Designing a minibinder against PdeM, one mutant at a time

The target is the ligase-associated DNA damage response endonuclease PdeM from Aestuariivirga.

Target sequence, possibly one domain of the protein: MPKAHTIALGGLSLMPDLSGVLHVPELETLIISDLHLEQGTSLARRGIRVPPFDTAMTLTLLEGVVKRFKPQRLVFLGDSFHDGDGENRLEDELLVRLSTLTGAHDTFWICGNHDPLPPQKLPGHAADHIILGPLMLRHEPGRLGDGELEICGHLHPGCGVSHRGRRVYGKCFIADGRRLIMPAFGAYTGALPVHSKPYAGLFNHDETSVWMLGREQIYKFPFSRTG

Starting binder sequence: MTNKDKFFEALYEGAQIAKEKDPEFVFRNPGNLDRLDEILEKFLKGGSAKALTLDELNFAFGFAVNMAAKSEDVFDFFKKNHPDVLYDFFKD

Modelled complex:
Amino acid sequence: MPKAHTIALGGLSLMPDLSGVLHVPELETLIISDLHLEQGTSLARRGIRVPPFDTAMTLTLLEGVVKRFKPQRLVFLGDSFHDGDGENRLEDELLVRLSTLTGAHDTFWICGNHDPLPPQKLPGHAADHIILGPLMLRHEPGRLGDGELEICGHLHPGCGVSHRGRRVYGKCFIADGRRLIMPAFGAYTGALPVHSKPYAGLFNHDETSVWMLGREQIYKFPFSRTG
Amino acid sequence: MTNKDKFFEALYEGAQIAKEKDPEFVFRNPGNLDRLDEILEKFLKGGSAKALTLDELNFAFGFAVNMAAKSEDVFDFFKKNHPDVLYDFFKD
């Protein structure tokens, strides 16, 4: 079994999972970031033949995670589709699978920068953000005033560390005492290094940790160990 | 040569194009490109996609789709030279 980790934020216990989702057991909520469904069919429309394997694989992983955690609520933090037409390109079988999954839960779709329209065919509630207990859930990092806390995605964090004489690079969660940024769930989406310019000013580095997604378990490191 | 072998030969060239011509894609994908390089090394060493695990095959395929979707230079390469290689991957 993967090693369990807990991130404390706003008096809640947040549990990062090896799959890249974030489980909030106290709120019976599963949070998923940056699915990027229907990348393959965007290529097919432009003249490269591709079956929708990427979407089907991502849905299989998502279905498995939801079955394991059995949440009451699903929150998608935006960029769930590769582009604004992605939902319309879903094959009927995939649309049924995703509708069944999302319709069985209290589902929220946070609007992304690149997918600002709410789903038209899928169950769930669209919003620019939601509040869960003390936490703001939104697509990308915002400015935080005193006492404000957030969970977001968008930046697809990744980090490199030296561990037991080996250099390892992978997707990660990154958090300090006020902000958590989730890795992308999309099976093949890239990871932006946490030392890169888009992260400037987002975290108090002395209080910041990363939870790197390894092959068989999650590894926690202080930010100073990452490069 | 199998269809998967043809895919990996095309993917090797596509990855080189991304590295040479698309610095923004490279900047945003250091971990995935490192993992792809490891897989391509195993492919070349083994002489066949049969040297690869199912996880490695799935990653390579999905990342190839991502790369073509996110890099116009890689997209143009596949469209011009290998428009069917992603589809044919599953025909073995």
């Amino acid at each position: 079994m993967p090693k369990a980790h807990t991130i404390a934020l706003g008096g809640l216990s947040l549990m990062p999972d090896l799959s890249g989702v974030l489980h909030v057991p106290e709120l019976e909520t599963l949070i998923i970031s940056d699915l990027h469904l229907e990348q393959g069919t965007s290529l097919a429309r432009r003249g490269i033949r591709v079956p929708p394997f990427d979407t089907a694989m991502t849905l299989t992983l998502l279905e498995g995670v939801v079955k394991r955690f059995k949440p009451q609520r699903l929150v998608f933090l935006g960029d769930s589709f590769h582009d604004g037409d992605g939902e319309n390109r879903l094959e009927d079988e995939l649309l049924v699978r995703l509708s069944t999954l999302t319709g069985a839960h209290d589902t929220f779709w946070i609007c992304g920068n690149h997918d600002p329209l709410p789903p038209q065919k899928l169950p769930g509630h669209a919003a620019d953000h939601i509040i869960l207990g003390p936490l703001m859930l939104r697509h990308e990092p915002g400015r935080l005033g005193d006492g404000e806390l957030e969970i977001c995605g968008h930046l697809h964090p990744g980090c490199g560390v030296s561990h037991r004489g080996r250099r390892v690079y992978g997707k990660c969660f990154i958090a300090d005492g006020r902000r958590l940024i989730m890795p992308a769930f999309g099976a093949y989406t890239g990871a932006l290094p946490v030392h890169s310019k888009p992260y400037a000013g987002l975290f108090n580095h002395d209080e910041t940790s990363v939870w790197m997604l390894g092959r068989e378990q999650i590894y926690k490191f202080p930010f100073s160990r990452t490069g | 040569m199998t269809n998967k072998d043809k895919f990996f030969e095309a993917l090797y060239e596509g990855a080189q194009i991304a590295k040479e011509k698309d610095p923004e894609f490279v900047f945003r994908n250091p971990g995935n490109l490192d993992r792809l390089d490891e897989i391509l090394e195993k492919f070349l060493k083994g002489g066949s996609a049969k040297a690869l695990t199912l996880d490695e095959l799935n990653f390579a395929f999905g990342f190839a789709v991502n790369m073509a979707a996110k890099s116009e230079d890689v997209f143009d390469f596949f469209k011009k030279n290998h428009p069917d290689v992603l589809y044919d991957f599953f025909k073995d």

All structures and binding outcomes here are predictions, with no affinity measurements behind them.

Binder A68, in helix 3, rests against target L43. What does A68G do?

Prediction: The mutant ranks far lower than the starting design, which remains the incumbent. It cannot be placed reliably on the target. Glycine removes a nonpolar methyl group and makes the backbone more flexible, so it may weaken both the contact and the helix.

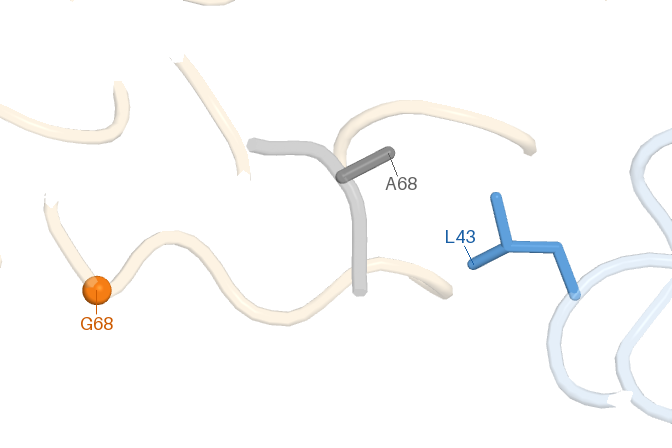
A68G near target L43, overlaid on the earlier design's pose, with the old side chain gray, the new residue orange and the target blue. Throughout, dashed lines are the polar contacts of just the one model drawn; only those that persist from model to model count as bonds in the text.

Binder P30, in helix 2, lies against target Y169 and P193. How does P30R fare?

Prediction: It is predicted to boost binding and becomes the incumbent. R30 keeps the contact with target Y169 and adds a hydrogen bond to it. Elsewhere, binder E38 forms a salt bridge with target R215, and binder N58 and F59 reach target F53 and Y188, respectively, although binder F27 leaves target L192. The gain may reflect both arginine's long polar reach and a better seating of the binder.

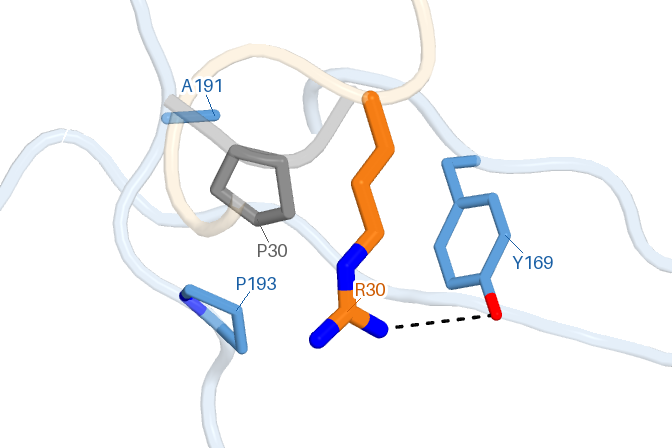
P30R with target Y169, A191 and P193.

In helix 4, binder F75 contacts target L43, R46 and I48. What follows from F75N?

Prediction: This mutant ranks lower and is set aside. N75 only grazes those residues, and binder K79 loses its hold on target I48 and the R46 backbone. A short polar amide probably cannot cover this largely nonpolar patch as the ring does.

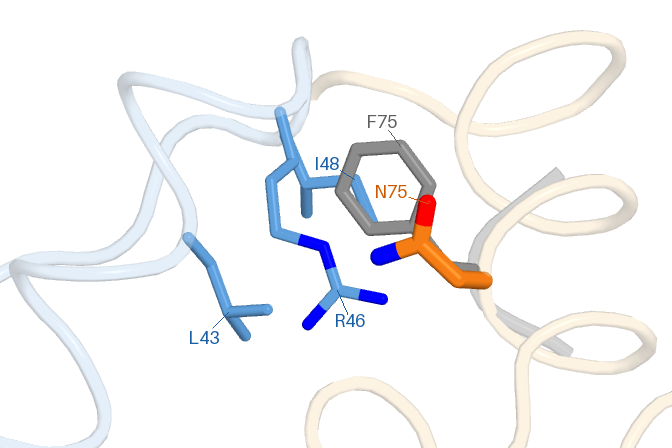
F75N with target L43, R46 and I48.

Binder R28, in helix 2, touches target A191 and L192 and shares a backbone-to-backbone hydrogen bond with A191. Does R28K make a difference?

Prediction: The ranking is about the same, so R28 stays. Lysine retains the hydrogen bond and the contact with target L192, plausibly because the bond needs no side chain and lysine offers a similar hydrocarbon stem.

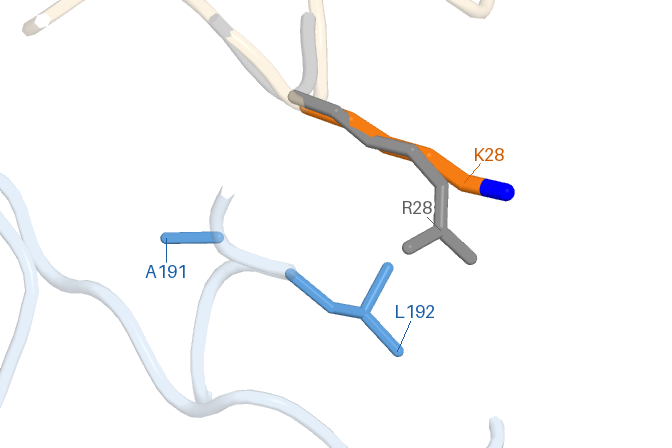
R28K beside target A191 and L192.

What if R28Y puts an aromatic ring at that same position beside target A191 and L192?

Prediction: The substitution is predicted to diminish binding and is dropped. Y28 preserves the old contacts, reaches target G190 and H156, and hydrogen-bonds to H156. These contacts do not explain the decline.

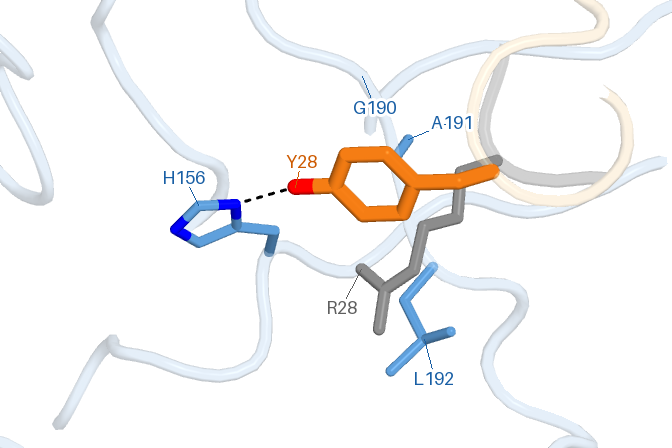
R28Y with target H156, G190, A191 and L192.

And how does R28Q, which offers target A191 and L192 a flexible, uncharged side chain, compare?

Prediction: It ranks roughly level with the incumbent, which is kept. The backbone bond to target A191 and the contact with L192 persist, suggesting that positive charge is dispensable here.

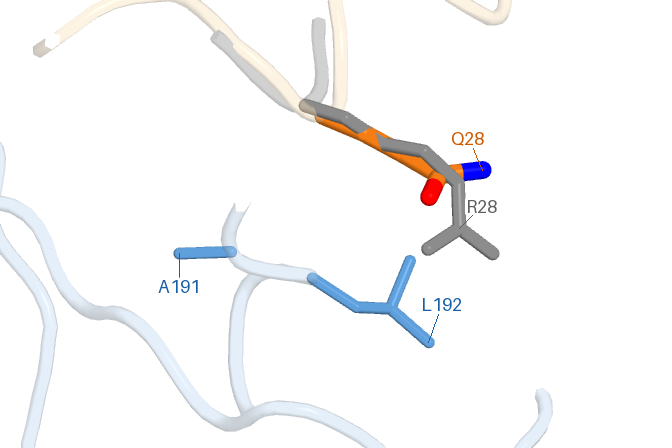
R28Q beside target A191 and L192.

Binder K70, in helix 3, only brushes target Q39 and H82. What is the effect of K70A?

Prediction: Modelled binding is essentially unchanged, and K70 is retained. A70 has no consistent target partner, and binder N58 slips off target F53. The lysine appears to contribute little.

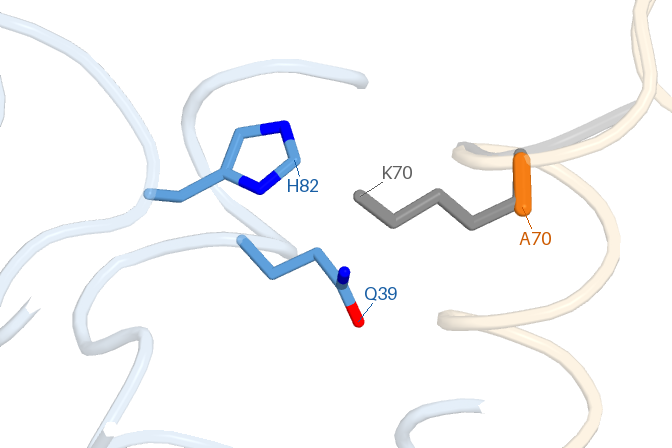
K70A near target Q39 and H82.

Binder F27, in helix 2, meets target P193 and S196. Binder Y87, in helix 5, lies against target R49 and P51, with a backbone-to-backbone hydrogen bond to R49. Where does F27Y+Y87T land?

Prediction: The pair ranks higher and is carried forward. Y27 keeps the same partners, while T87 hydrogen-bonds to the target R49 backbone without the old ring's packing. Binder R30, N32 and P83 each lose hydrogen bonding to the target. The contacts offer no clear reason for the gain, and neither substitution can be credited alone.

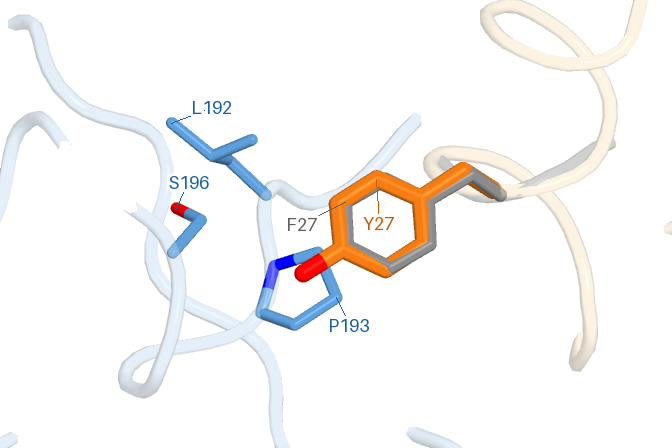
F27Y with target L192, P193 and S196.

Binder D34, in helix 2, grazes target Y169, binder K70 skims target Q39 and H82, and binder T87 bonds to the target R49 backbone. What comes of D34S+K70P+T87V?

Prediction: The combination is predicted to destabilize the complex greatly, and the incumbent stands. No dependable bound arrangement emerges. Since alanine is tolerated at binder position 70, proline's disruption of helix 3 is a likelier cause than loss of the lysine. Valine also lacks threonine's hydroxyl, however, and the effects are not separated.

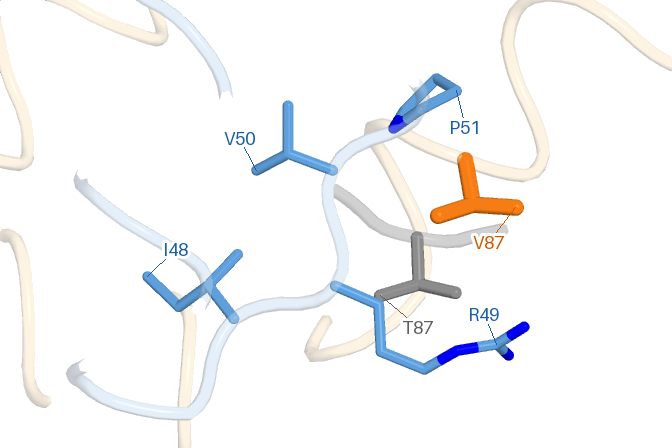
T87V with target I48, R49, V50 and P51.

Binder R28 still engages target A191 and L192, while binder V65, in helix 3, lightly contacts target G40, L43 and V50. How does R28Y+V65R rank?

Prediction: It ranks far lower and is discarded. Y28 again hydrogen-bonds to target H156, and R65 lies against target V50 and F53. Binder K79 loses its bond to the target R46 backbone. R28Y alone costs less in an earlier background, so placing a bulky charge among nonpolar residues probably adds to the penalty.

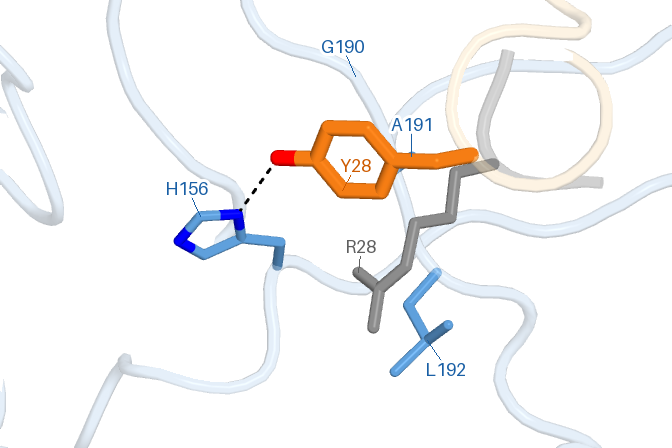
R28Y among target H156, G190, A191 and L192.

Binder N32, in helix 2, has only glancing contact with target Y188 and T189. In helix 3, binder A68 now just brushes target L43 and R46, and binder A69 touches target Q39. What does N32V+A68L+A69V do?

Prediction: Together they are predicted to stabilize the complex, and this mutant becomes the incumbent. V32 settles against target Y188, L68 against target L43 and I48, and V69 against target Q39 and L43. Binder N29 and R30 gain hydrogen bonds to the target's G190 backbone and Y169, respectively, while binder N66 loses its bonds to target Q39 and Y188. Fuller nonpolar packing plausibly outweighs that loss, though each substitution's share is unknown.

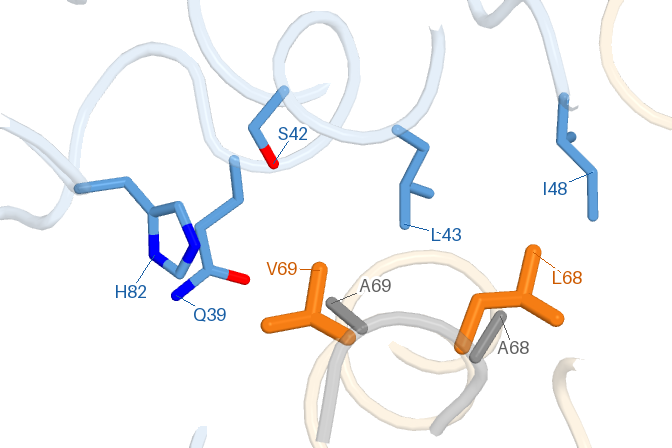
A68L and A69V with target Q39, S42, L43, I48 and H82.

Binder F90, in helix 5, sits against target P51 and F53. What happens with F90A?

Prediction: The ranking hardly moves, and F90 stays. A90 still reaches target F53, and binder F61 picks up target P51, which may compensate for the missing ring.

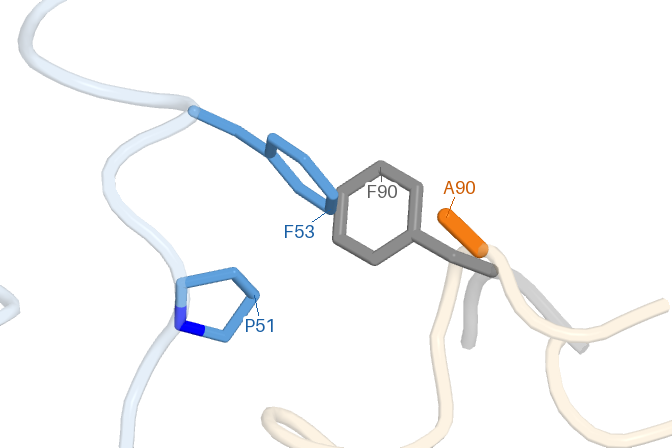
F90A beside target P51 and F53.

Binder F59, in helix 3, contacts target A187 and Y188. Binder F78, in helix 4, skims target I48, and binder L86, in helix 5, touches target V50. How does F59A+F78N+L86I fare?

Prediction: It is expected to diminish binding sharply and is not kept. I86 contacts target I48 and V50, but N78 remains marginal and A59 scarcely reaches target Y188, which binder V32 also leaves. Uncovering that tyrosine is a plausible cause, although removing two rings could also weaken the binder's own fold.

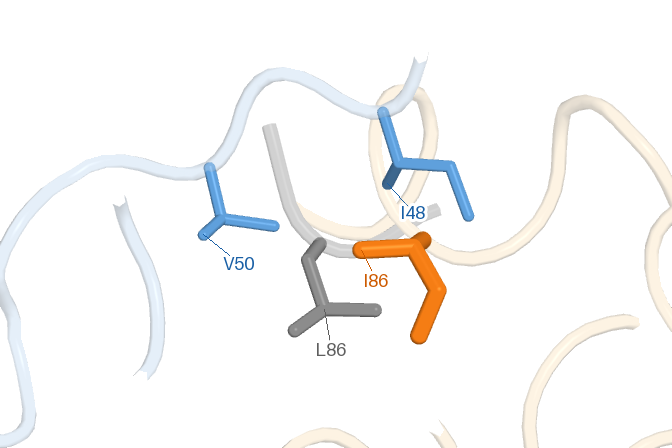
L86I with target I48 and V50.

With binder F59 against target A187 and Y188, and binder V69 against target Q39 and L43, what does F59Q+V69F bring?

Prediction: The mutant ranks far below the incumbent, which stays. Its position on the target is too uncertain to assign contacts. Glutamine may be a poor replacement for a nonpolar ring, phenylalanine may crowd a space that suits valine, or both.

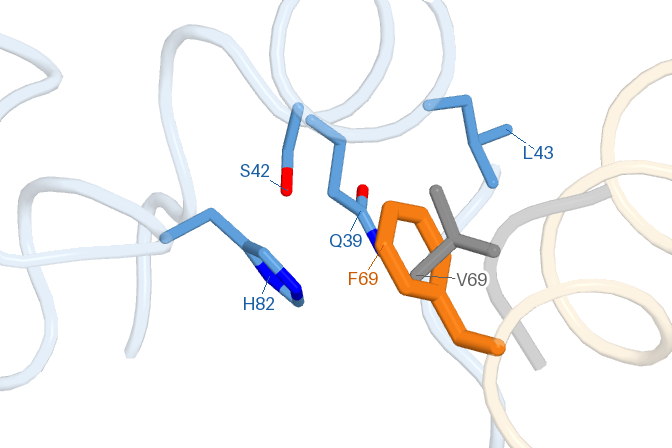
V69F with target Q39, S42, L43 and H82.

In helix 3, binder F61 leans on target V50 and F53, and binder G62 lies just within reach of target M57 and Y188. What about F61M+G62D?

Prediction: The pair is predicted to destabilize the complex markedly and is rejected. M61 has no lasting target contact. D62 meets target Y188, while binder V32 loses that residue and binder F59 loses target A187. A carboxylate where there was no side chain may push the surfaces apart, and the missing ring may matter too.

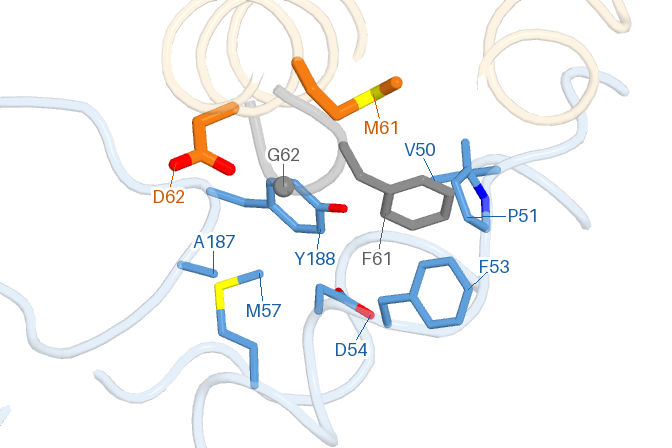
F61M and G62D with target V50, P51, F53, D54, M57, A187 and Y188.

Binder L86 rests on target V50. How does L86K compare?

Prediction: It ranks far lower, so leucine remains. K86 only grazes target R49, and binder F61 also loses target V50. The likely cost is trading a nonpolar contact for a positive charge near an arginine.

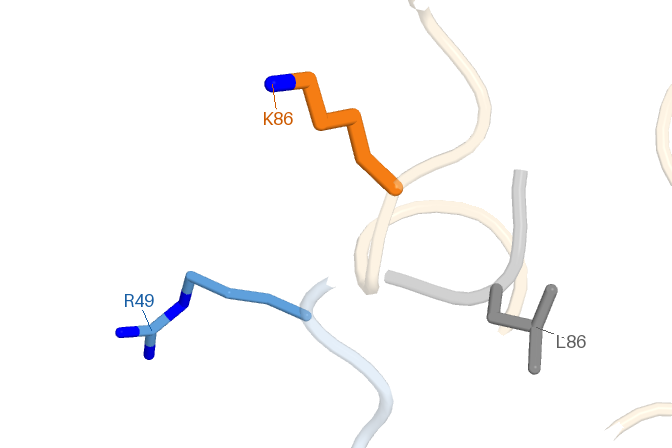
L86K near target R49, with the old binder overlaid on the new pose.

Binder Y27 touches target P193, and binder L68 contacts target L43 and I48. What results from Y27F+L68F?

Prediction: This mutant is predicted to diminish binding greatly and is set aside. Both positions keep their partners, and F68 adds a backbone hydrogen bond to target R46. Yet binder V65, F75 and K79 lose contact with target D54, L43 and I48, respectively. The larger F68 may displace its neighbors, though removal of the Y27 hydroxyl could contribute.

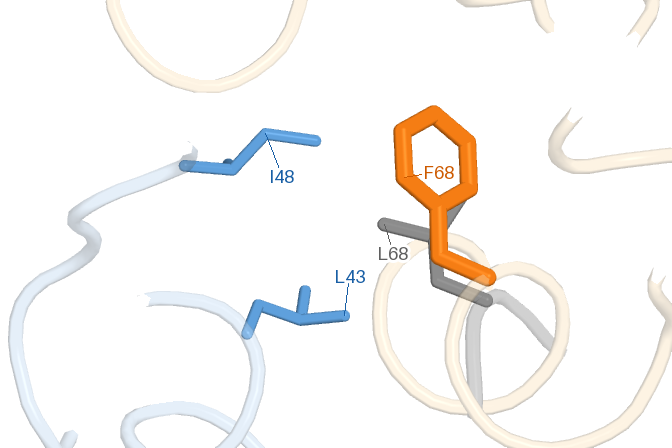
L68F beside target L43 and I48.

Binder F75 still covers target L43, R46 and I48, a patch it now shares with binder L68. What does F75N do in this setting?

Prediction: It ranks far lower, and F75 is kept. N75 holds on to target R46 alone, and new backbone hydrogen bonds from binder L68 and V69 to that arginine do not make up the difference. As before, nonpolar coverage seems to be what asparagine lacks.

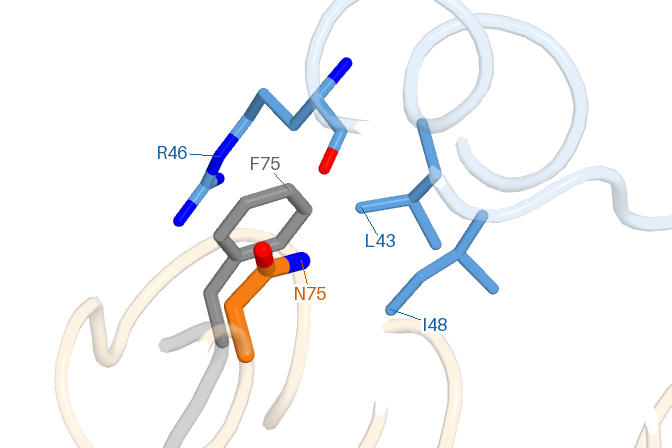
F75N among target L43, R46 and I48.

The best design overall carries F27Y+P30R+N32V+A68L+A69V+Y87T. It ranks far higher than the start, and its interface is predicted with confidence.

Final binder sequence: MTNKDKFFEALYEGAQIAKEKDPEFVYRNRGVLDRLDEILEKFLKGGSAKALTLDELNFAFGFAVNMLVKSEDVFDFFKKNHPDVLTDFFKD

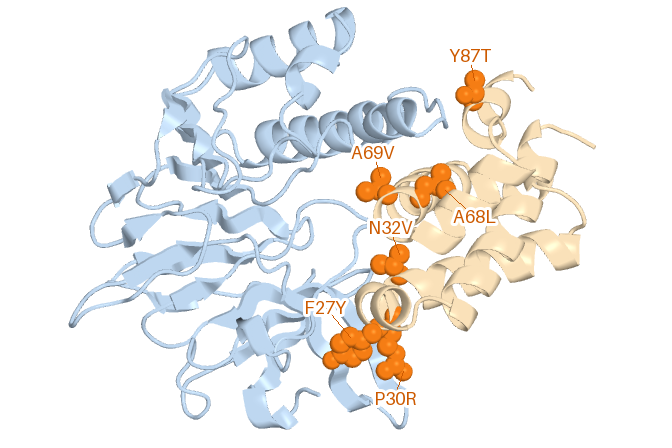
The final complex, with the target pale blue, the binder pale orange and side chains that differ from the start as orange spheres.

The predictions favor a binder that covers target L43, I48, V50 and F53 with well-fitted nonpolar side chains. Single substitutions give the clearest support to the binder's aromatic F75 and aliphatic L86. Combined substitutions suggest keeping a ring at binder position 61 and medium-sized aliphatic residues at 65, 68 and 69. They also favor binder V32, F59 and a tiny G62 around target Y188.

Among polar contacts, the predictions favor binder R30 reaching target Y169. The best model also has salt bridges from binder E38 and E72 to target R215 and R46, respectively, though neither is tested directly. Binder Y27 and T87 are favored as a pair. There is latitude at binder position 28, which accepts lysine or glutamine, and at 70 and 90, which each accept alanine.

The predictions argue against glycine at binder position 68, tyrosine at 28, asparagine at 75 and lysine at 86. With less certainty, because the substitutions come in groups, they also discourage proline at 70, charges at 62 and 65, and bulky rings at 68 and 69.